# A nanobody against the helical face of a CdiI immunity protein

A tryptophan stands out on the helical face of this target, a CdiI immunity protein domain-containing protein from Gammaproteobacteria, with an aspartate and a stretch of aliphatic side chains nearby.

Target sequence: MATFAFCDFDEALDVLRSAITEASITTLIDQIDQQFNAGYLDVSPAQWGHLASEVMVRLDHVRQSAPSV

Starting nanobody: EVQLVESGGGLVQPGGSLTLSCAASGFTSSYALTAWYRQAPGKKRELVAGIYSDGVTYYMDSVKGRFTISRDNAKNSVYLQMNSLRAEDTAVYYCATARSPNLGYILREDLYDLWGQGTLVTVSS

This is the structural model for those sequences.
Amino acid sequence: MATFAFCDFDEALDVLRSAITEASITTLIDQIDQQFNAGYLDVSPAQWGHLASEVMVRLDHVRQSAPSV
Amino acid sequence: EVQLVESGGGLVQPGGSLTLSCAASGFTSSYALTAWYRQAPGKKRELVAGIYSDGVTYYMDSVKGRFTISRDNAKNSVYLQMNSLRAEDTAVYYCATARSPNLGYILREDLYDLWGQGTLVTVSS
């Protein structure tokens, strides 16, 4: 029920940096996109690009550490 | 109708450089994101780099410092400058565009609006 309100860039970035599984990253991206599309997220275009970069870094890290081994 | 055409692929020796081009036959100002993907033989296609319409870029970790993505709006083109090439960079490189800047595009390549046909890059001695 409670949508986690990412009020600004710093909050979104901190939560992304804490993610340790691909499933959690996917969920966070969906929530961030939802907040962004609804106009609730206070981010500049440059900050959005930083979030995109962090997503790529986190996904690479998690996928290289895949638990399938 | 907008079409994407890649060019600039070829055979290059390790340590060499290539510049890939992604040209749009219509216009790209309505697209919020252009990205390069690559697919090596027997592997899944992977995101290499992307550029937003405002010029902000992002890269996969293994290419940071070696590859540079850029945009030339006058030519409706996006470029991937590849330096210090390695054998593991061998792949077919594709460009793709999306109208929305959503982060979900990083995860879901099926959401992109347009894809090019690909250009082969071979890094071999």
């Amino acid at each position: 029920m409670a949508t986690f309100a990412f009020c600004d860039f710093d909050e979104a970035l901190d939560v992304l940096r804490s993610a340790i599984t691909e499933a959690s990253i996917t969920t966070l991206i969906d929530q961030i996109d939802q907040q962004f599309n609804a106009g609730y997220l206070d981010v500049s275009p440059a900050q959005w690009g930083h979030l995109a970069s962090e997503v790529m870094v986190r996904l690479d890290h998690v996928r290289q550490s895949a638990p399938s081994v | 109708e907008v079409q994407l055409v890649e060019s600039g692929g070829g055979l290059v020796q390790p340590g060499g450089s290539l510049t890939l081009s992604c040209a749009a036959s219509g216009f790209t100002s309505s697209y919020a994101l252009t990205a390069w993907y690559r697919q090596a033989p027997g592997k899944k296609r992977e995101l290499v780099a992307g550029i937003y319409s405002d010029g902000v870029t992002y890269y996969m970790d293994s290419v940071k410092g070696r590859f540079t993505i850029s945009r030339d709006n006058a030519k409706n083109s996006v470029y991937l400058q590849m330096n210090s090439l390695r054998a593991e960079d061998t792949a077919v490189y594709y460009c793709a565009t999306a109208r929305s800047p959503n982060l979900g595009y990083i995860l879901r390549e099926d959401l992109y609006d347009l894809w090019g046909q690909g250009t082969l890059v071979t890094v071999s001695s």

All structures and binding effects described here are a model's predictions, not experimental results. Numbering runs sequentially along each chain rather than by an antibody scheme, and mutations are always in the nanobody.

At the start, CDR3 residues 101 to 104 lie around the target's W48 and D33, while the binder's I106 and L107 meet aliphatic surface further along. CDR2 covers the target's W48, G49, A52, S53 and M56.

## CDR3 and neighbouring CDR2 positions

The first variant combines N102Y, L103A and L107F, and is predicted to weaken binding greatly. In the starting design, the binder's N102 hydrogen-bonds to target N37, and its L103 rests against target W48, L51 and A52. The model cannot place the variant reliably. Trimming that leucine while enlarging its neighbours may spoil the fit, but the effects cannot be separated.

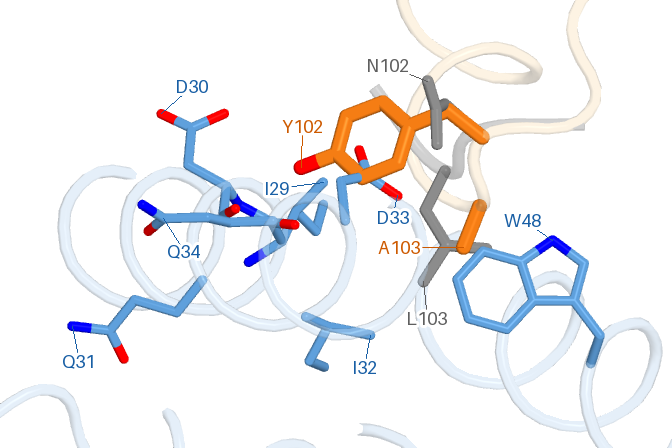
N102Y and L103A, laid onto the earlier pose near target I29, D33 and W48, with old side chains gray, new ones orange and target residues blue. Here and below, any dashes link polar atoms that lie close in one sampled model; the description keeps to bonds found in a majority of the models.

With Y52F, V56L and L103V, the nanobody is less likely to bind, by the model. The binder's Y52 originally meets target W48 and A52, and its V56 meets target G49. A shorter, branched valine at 103 may reach its hydrophobic partners poorly, though no dependable structure supports that reading.

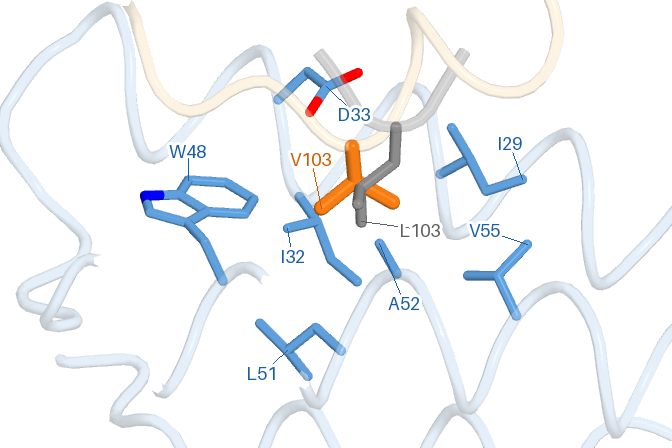
L103V among target W48, L51, A52 and V55.

L107I alone leaves predicted binding about the same. Isoleucine touches target T26, I29 and L59 just as leucine does, suggesting that this patch accepts either branching pattern. The start remains the best design so far.

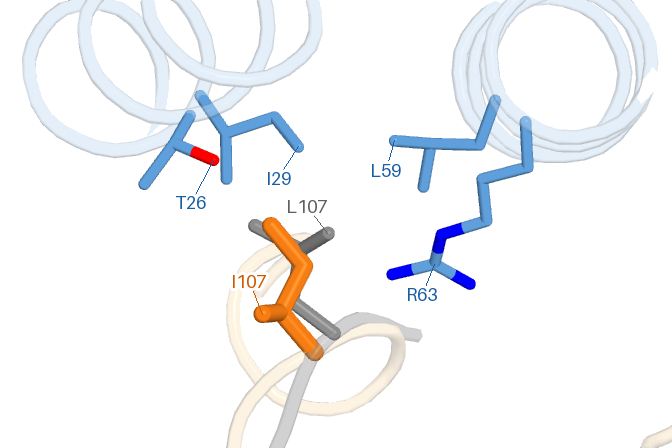
L107I beside target T26, I29 and L59.

Together, Y52L, L103K and G104R are predicted to weaken binding sharply. The binder's L103 and G104 both make backbone hydrogen bonds to target D33 beforehand, and the new arrangement is uncertain. One plausible cost is lysine's charge in the nonpolar space that leucine occupied.

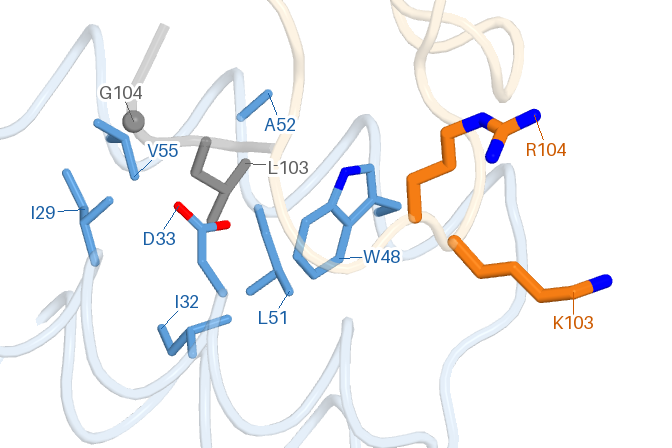
L103K and G104R, laid onto the earlier pose near target D33, W48 and L51.

Pairing Y52F with P101R makes no appreciable difference to predicted binding. The binder's F52 keeps its contact with target W48 but loses A52. Its R101, like the proline, lies against target F36 and hydrogen-bonds to W48 through the backbone. The interface is largely preserved, and neither mutation is carried forward.

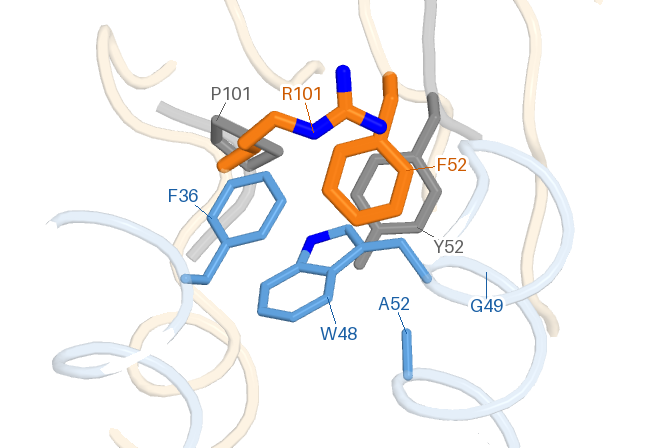
Y52F and P101R with target F36, W48 and A52.

## The loop over target D33

G104R by itself is predicted to strengthen binding, and this variant becomes the best design so far. The backbone hydrogen bond to target D33 persists, and the binder's L103 gains a contact with target I29, although its framework D61 comes close to the like-charged target D60. The arginine forms no salt bridge here, so the benefit may lie in how the loop sits.

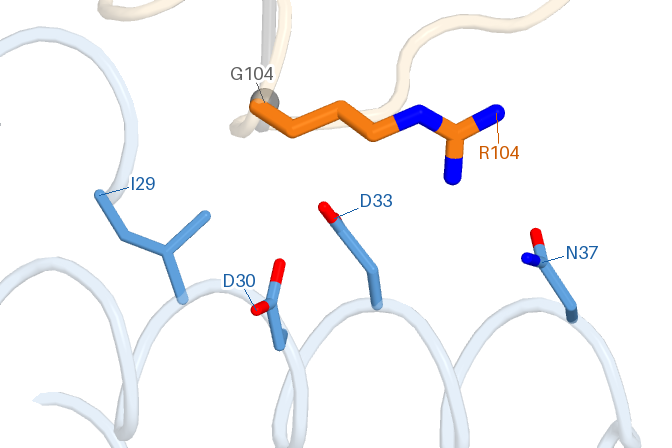
G104R near target I29, D30 and D33.

Adding P101R and R104L makes the design more likely to bind, by the model, and both are kept. The binder's L104 retains the backbone bond to target D33 and adds hydrophobic contact with I29, while its R101 keeps the proline's partners. Elsewhere, binder V56 reaches target P45, binder Y52 loses target A52, and the close approach of like charges disappears. Covering target I29 is a reasonable explanation, but neither mutation is tested alone.

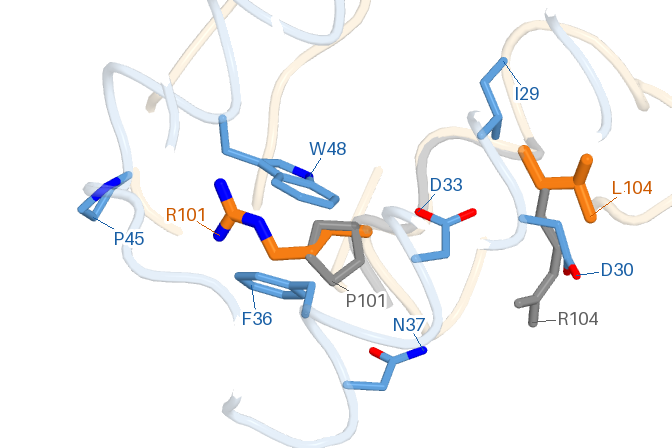
R104L and P101R with target I29, D33, F36 and W48.

For Y52L, Y59F and N102S, the model predicts much weaker binding. It settles on no clear complex. Leucine removes the aromatic ring beside target W48, and serine may be too short to reach target N37 as asparagine does. The binder's Y59 only grazes target S53 and M56 beforehand, so its contacts reveal little.

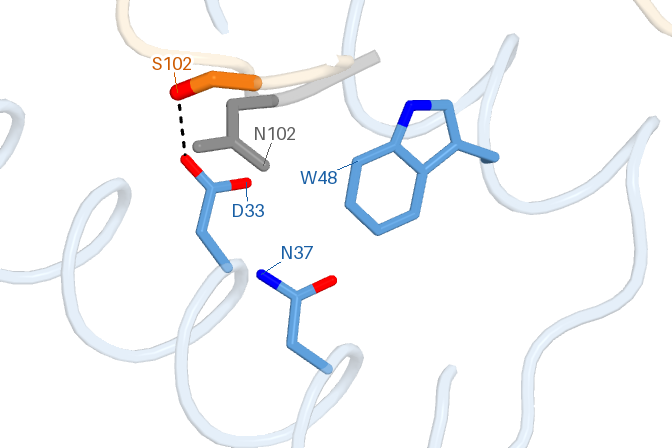
N102S near target D33, N37 and W48.

The combination of N102G and L104R is predicted to weaken binding. Glycine gives up the hydrogen bond to target N37 and most of the contact with D33. Arginine now forms a salt bridge with target D33 but loses leucine's contact with I29, and binder R101 loses its packing against target W48. The new charge pair evidently does not make up for the rest.

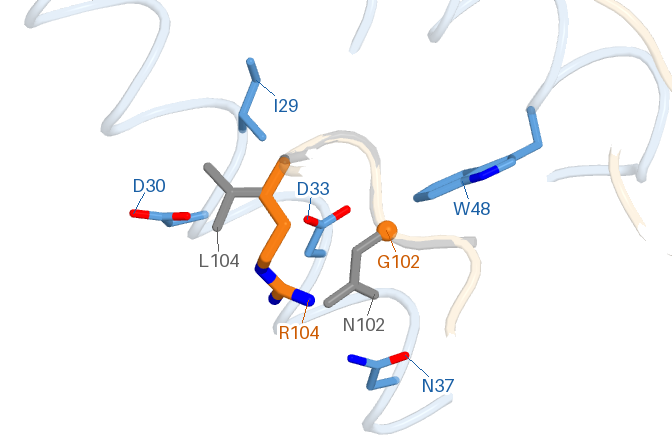
L104R and N102G with target I29, D33 and N37.

N102G on its own leaves the nanobody less likely to bind, by the model. Asparagine lies against target D33 and hydrogen-bonds to N37, whereas glycine merely brushes D33 and W48. With the binder's V56 and R101 in place, the asparagine appears useful, through its contacts or by limiting loop flexibility.

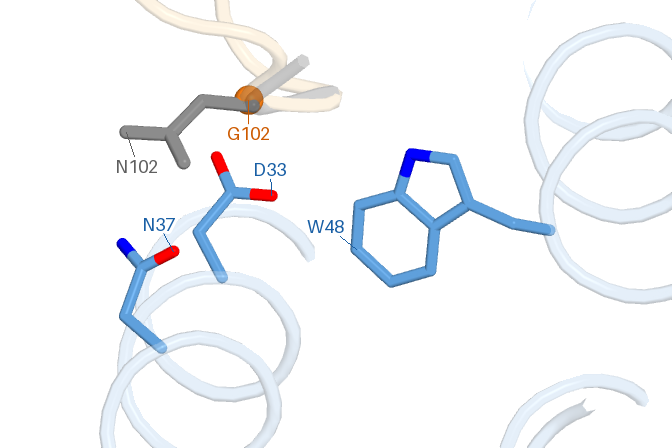
N102G beside target D33, N37 and W48.

A variant carrying R101F, N102R and L103W is far less likely to bind, by the model. Its position on the target is unresolved. In the best design so far, binder L103 is surrounded by target I29, W48, L51 and A52, and tryptophan may be too large for that space, though the other mutations could contribute.

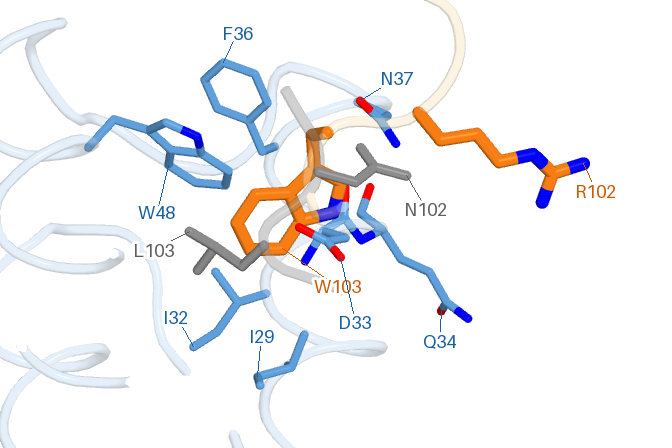
L103W and N102R, laid onto the earlier pose near target D33, F36, N37 and W48.

Y52W, N102D and L104D bring a large predicted weakening of binding. No trustworthy geometry emerges, but the chemistry suggests repulsion: two carboxylates arrive beside target D33, one replacing the leucine that covers I29. The larger ring at binder position 52 may also crowd target W48.

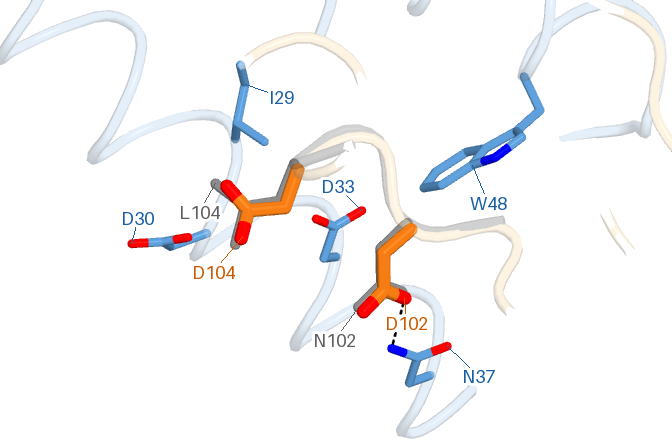
N102D and L104D near target I29, D30, D33 and N37.

## The hydrophobic surface around target A52

The single mutation L103I is predicted to weaken binding severely. Leucine contacts target I29, W48, L51 and A52 while its backbone bonds to D33, but with isoleucine the model no longer finds a reliable placement. Size and hydrophobicity hardly change, so the likely problem is shape, with a branch next to the backbone disturbing the fit.

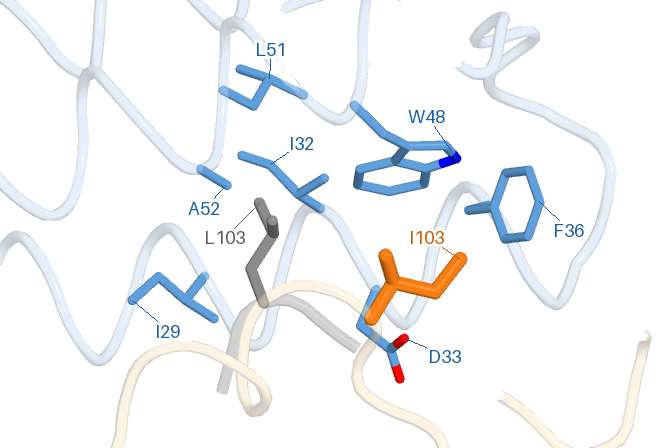
L103I among target I29, I32, W48, L51 and A52.

L103F, also alone, makes binding far less likely, by the model. No well-defined contacts replace those of leucine. A broad, rigid ring presumably fits this pocket poorly, which again suggests that hydrophobicity is not enough.

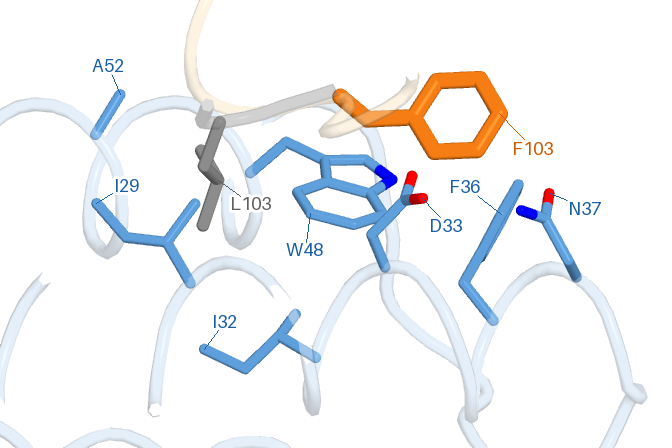
L103F near target I32, D33, F36 and W48.

With I106L, predicted binding weakens. Both side chains touch target A52, V55 and M56, so the contacts do not explain the difference. Isoleucine stays.

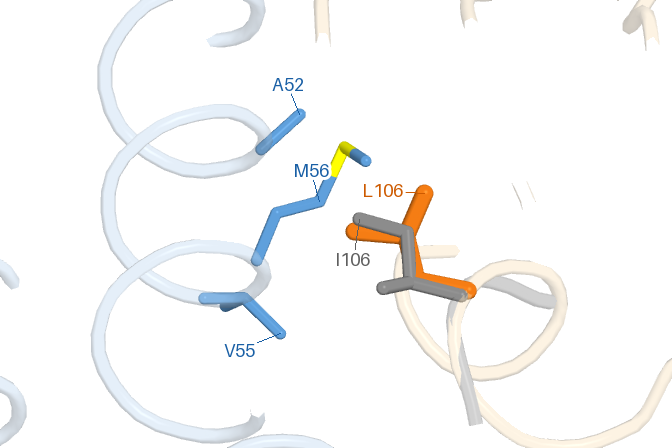
I106L against target A52, V55 and M56.

## CDR2 and CDR3 around target P45 and W48

V56G, R101P and N102G together are predicted to strengthen binding, giving a new best design so far. The binder's G56 only skims target P45, A46 and G49, but its Y52 gains contacts with target P45, G49 and A52. Proline lies against target F36 and W48, without the earlier backbone hydrogen bond, and the bond to target N37 goes too. Removing valine may let CDR2 settle closer, though no variant isolates that change. Since N102G alone is unfavourable, its cost is either outweighed or altered by its companions.

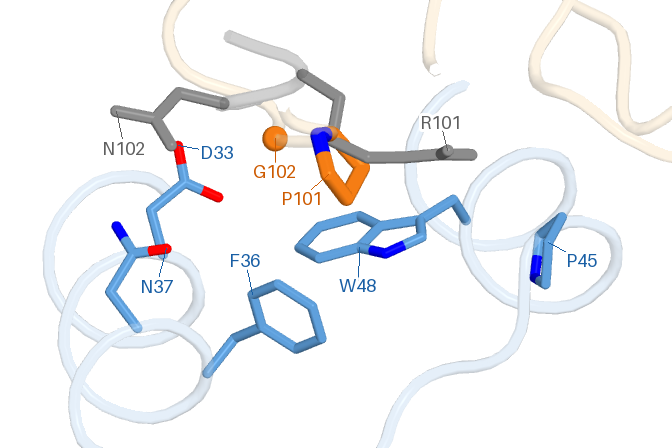
R101P and N102G with target D33, F36, N37 and W48.

Introducing S53Q, P101A and G102N makes that design less likely to bind, by the model. Asparagine recovers the hydrogen bond to target N37, and alanine makes a backbone bond to target W48, but proline's packing against F36 and W48 is lost. The binder's Q53 finds no lasting partner, its Y52 leaves target P45, its T57 loses a backbone bond to target S53, and its L103 leaves target V55. These losses seem to outweigh the recovered bonds.

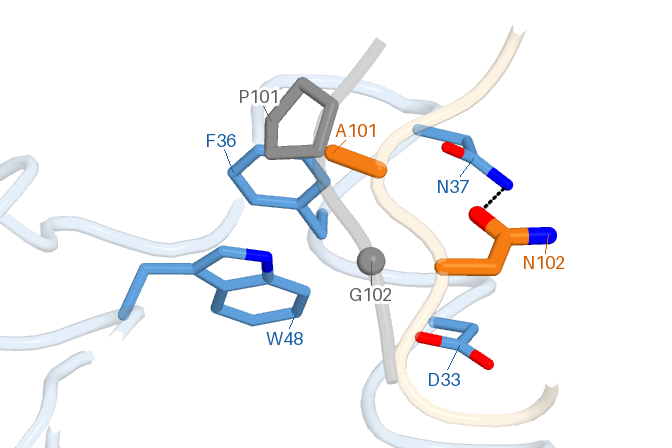
P101A and G102N near target D33, F36, N37 and W48.

G56V with P101G is predicted to weaken binding markedly. The modelled complex is too uncertain to read. Valine restores bulk where glycine lightly meets target P45, A46 and G49, while glycine at 101 removes the ring against target F36 and W48 and probably loosens CDR3. Earlier designs accommodate V56, so suspicion falls on P101G or the combination.

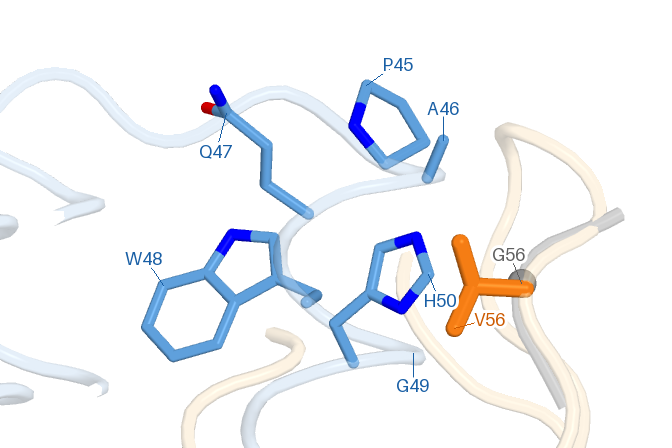
G56V, laid onto the earlier pose near target P45, A46 and G49.

## The whole interface

The best design overall is the V56G, R101P, N102G variant, which differs from the start by V56G, N102G and G104L. It is predicted to bind far more strongly than the start, and its interface is modelled with confidence.

Final sequence: EVQLVESGGGLVQPGGSLTLSCAASGFTSSYALTAWYRQAPGKKRELVAGIYSDGGTYYMDSVKGRFTISRDNAKNSVYLQMNSLRAEDTAVYYCATARSPGLLYILREDLYDLWGQGTLVTVSS

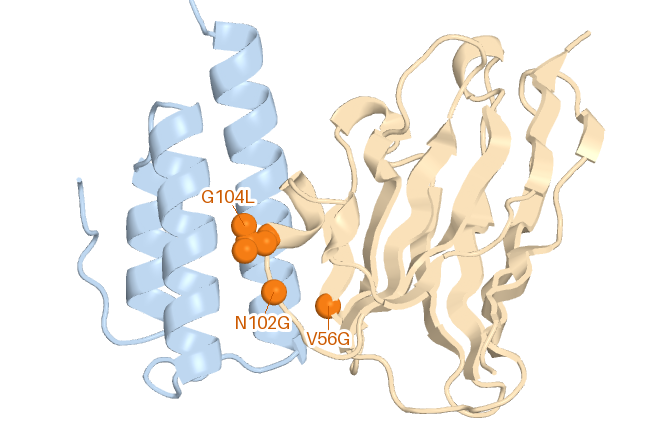
The final complex, with the target pale blue, the binder pale orange and side chains that differ from the start as orange spheres.

Above all, the predictions favor leucine at binder position 103, nestled among target I29, I32, W48, L51, A52 and V55, with the backbone of 103 and 104 hydrogen-bonded to target D33. Aliphatic side chains extend that contact: leucine at 104 over target I29, isoleucine at 106 over target A52, V55 and M56, and leucine or isoleucine at 107 against target T26, I29 and L59.

Around target W48, the favored combination is proline at 101, tyrosine at 52 and glycines at 56 and 102, though asparagine is preferred at 102 when the binder carries V56 and R101. The binder's L47, D54, T57 and Y58 complete the interface but are never varied, nor is its D61, which sits near the like-charged target D60.

The predictions argue against any of the tested replacements for L103, even its isomer, and against leucine at 106. On the less certain evidence of combined mutations, they also discourage acidic side chains beside target D33 and alanine or glycine at 101. An added salt bridge or hydrogen bond is no assurance of better predicted binding when hydrophobic packing is lost along with it.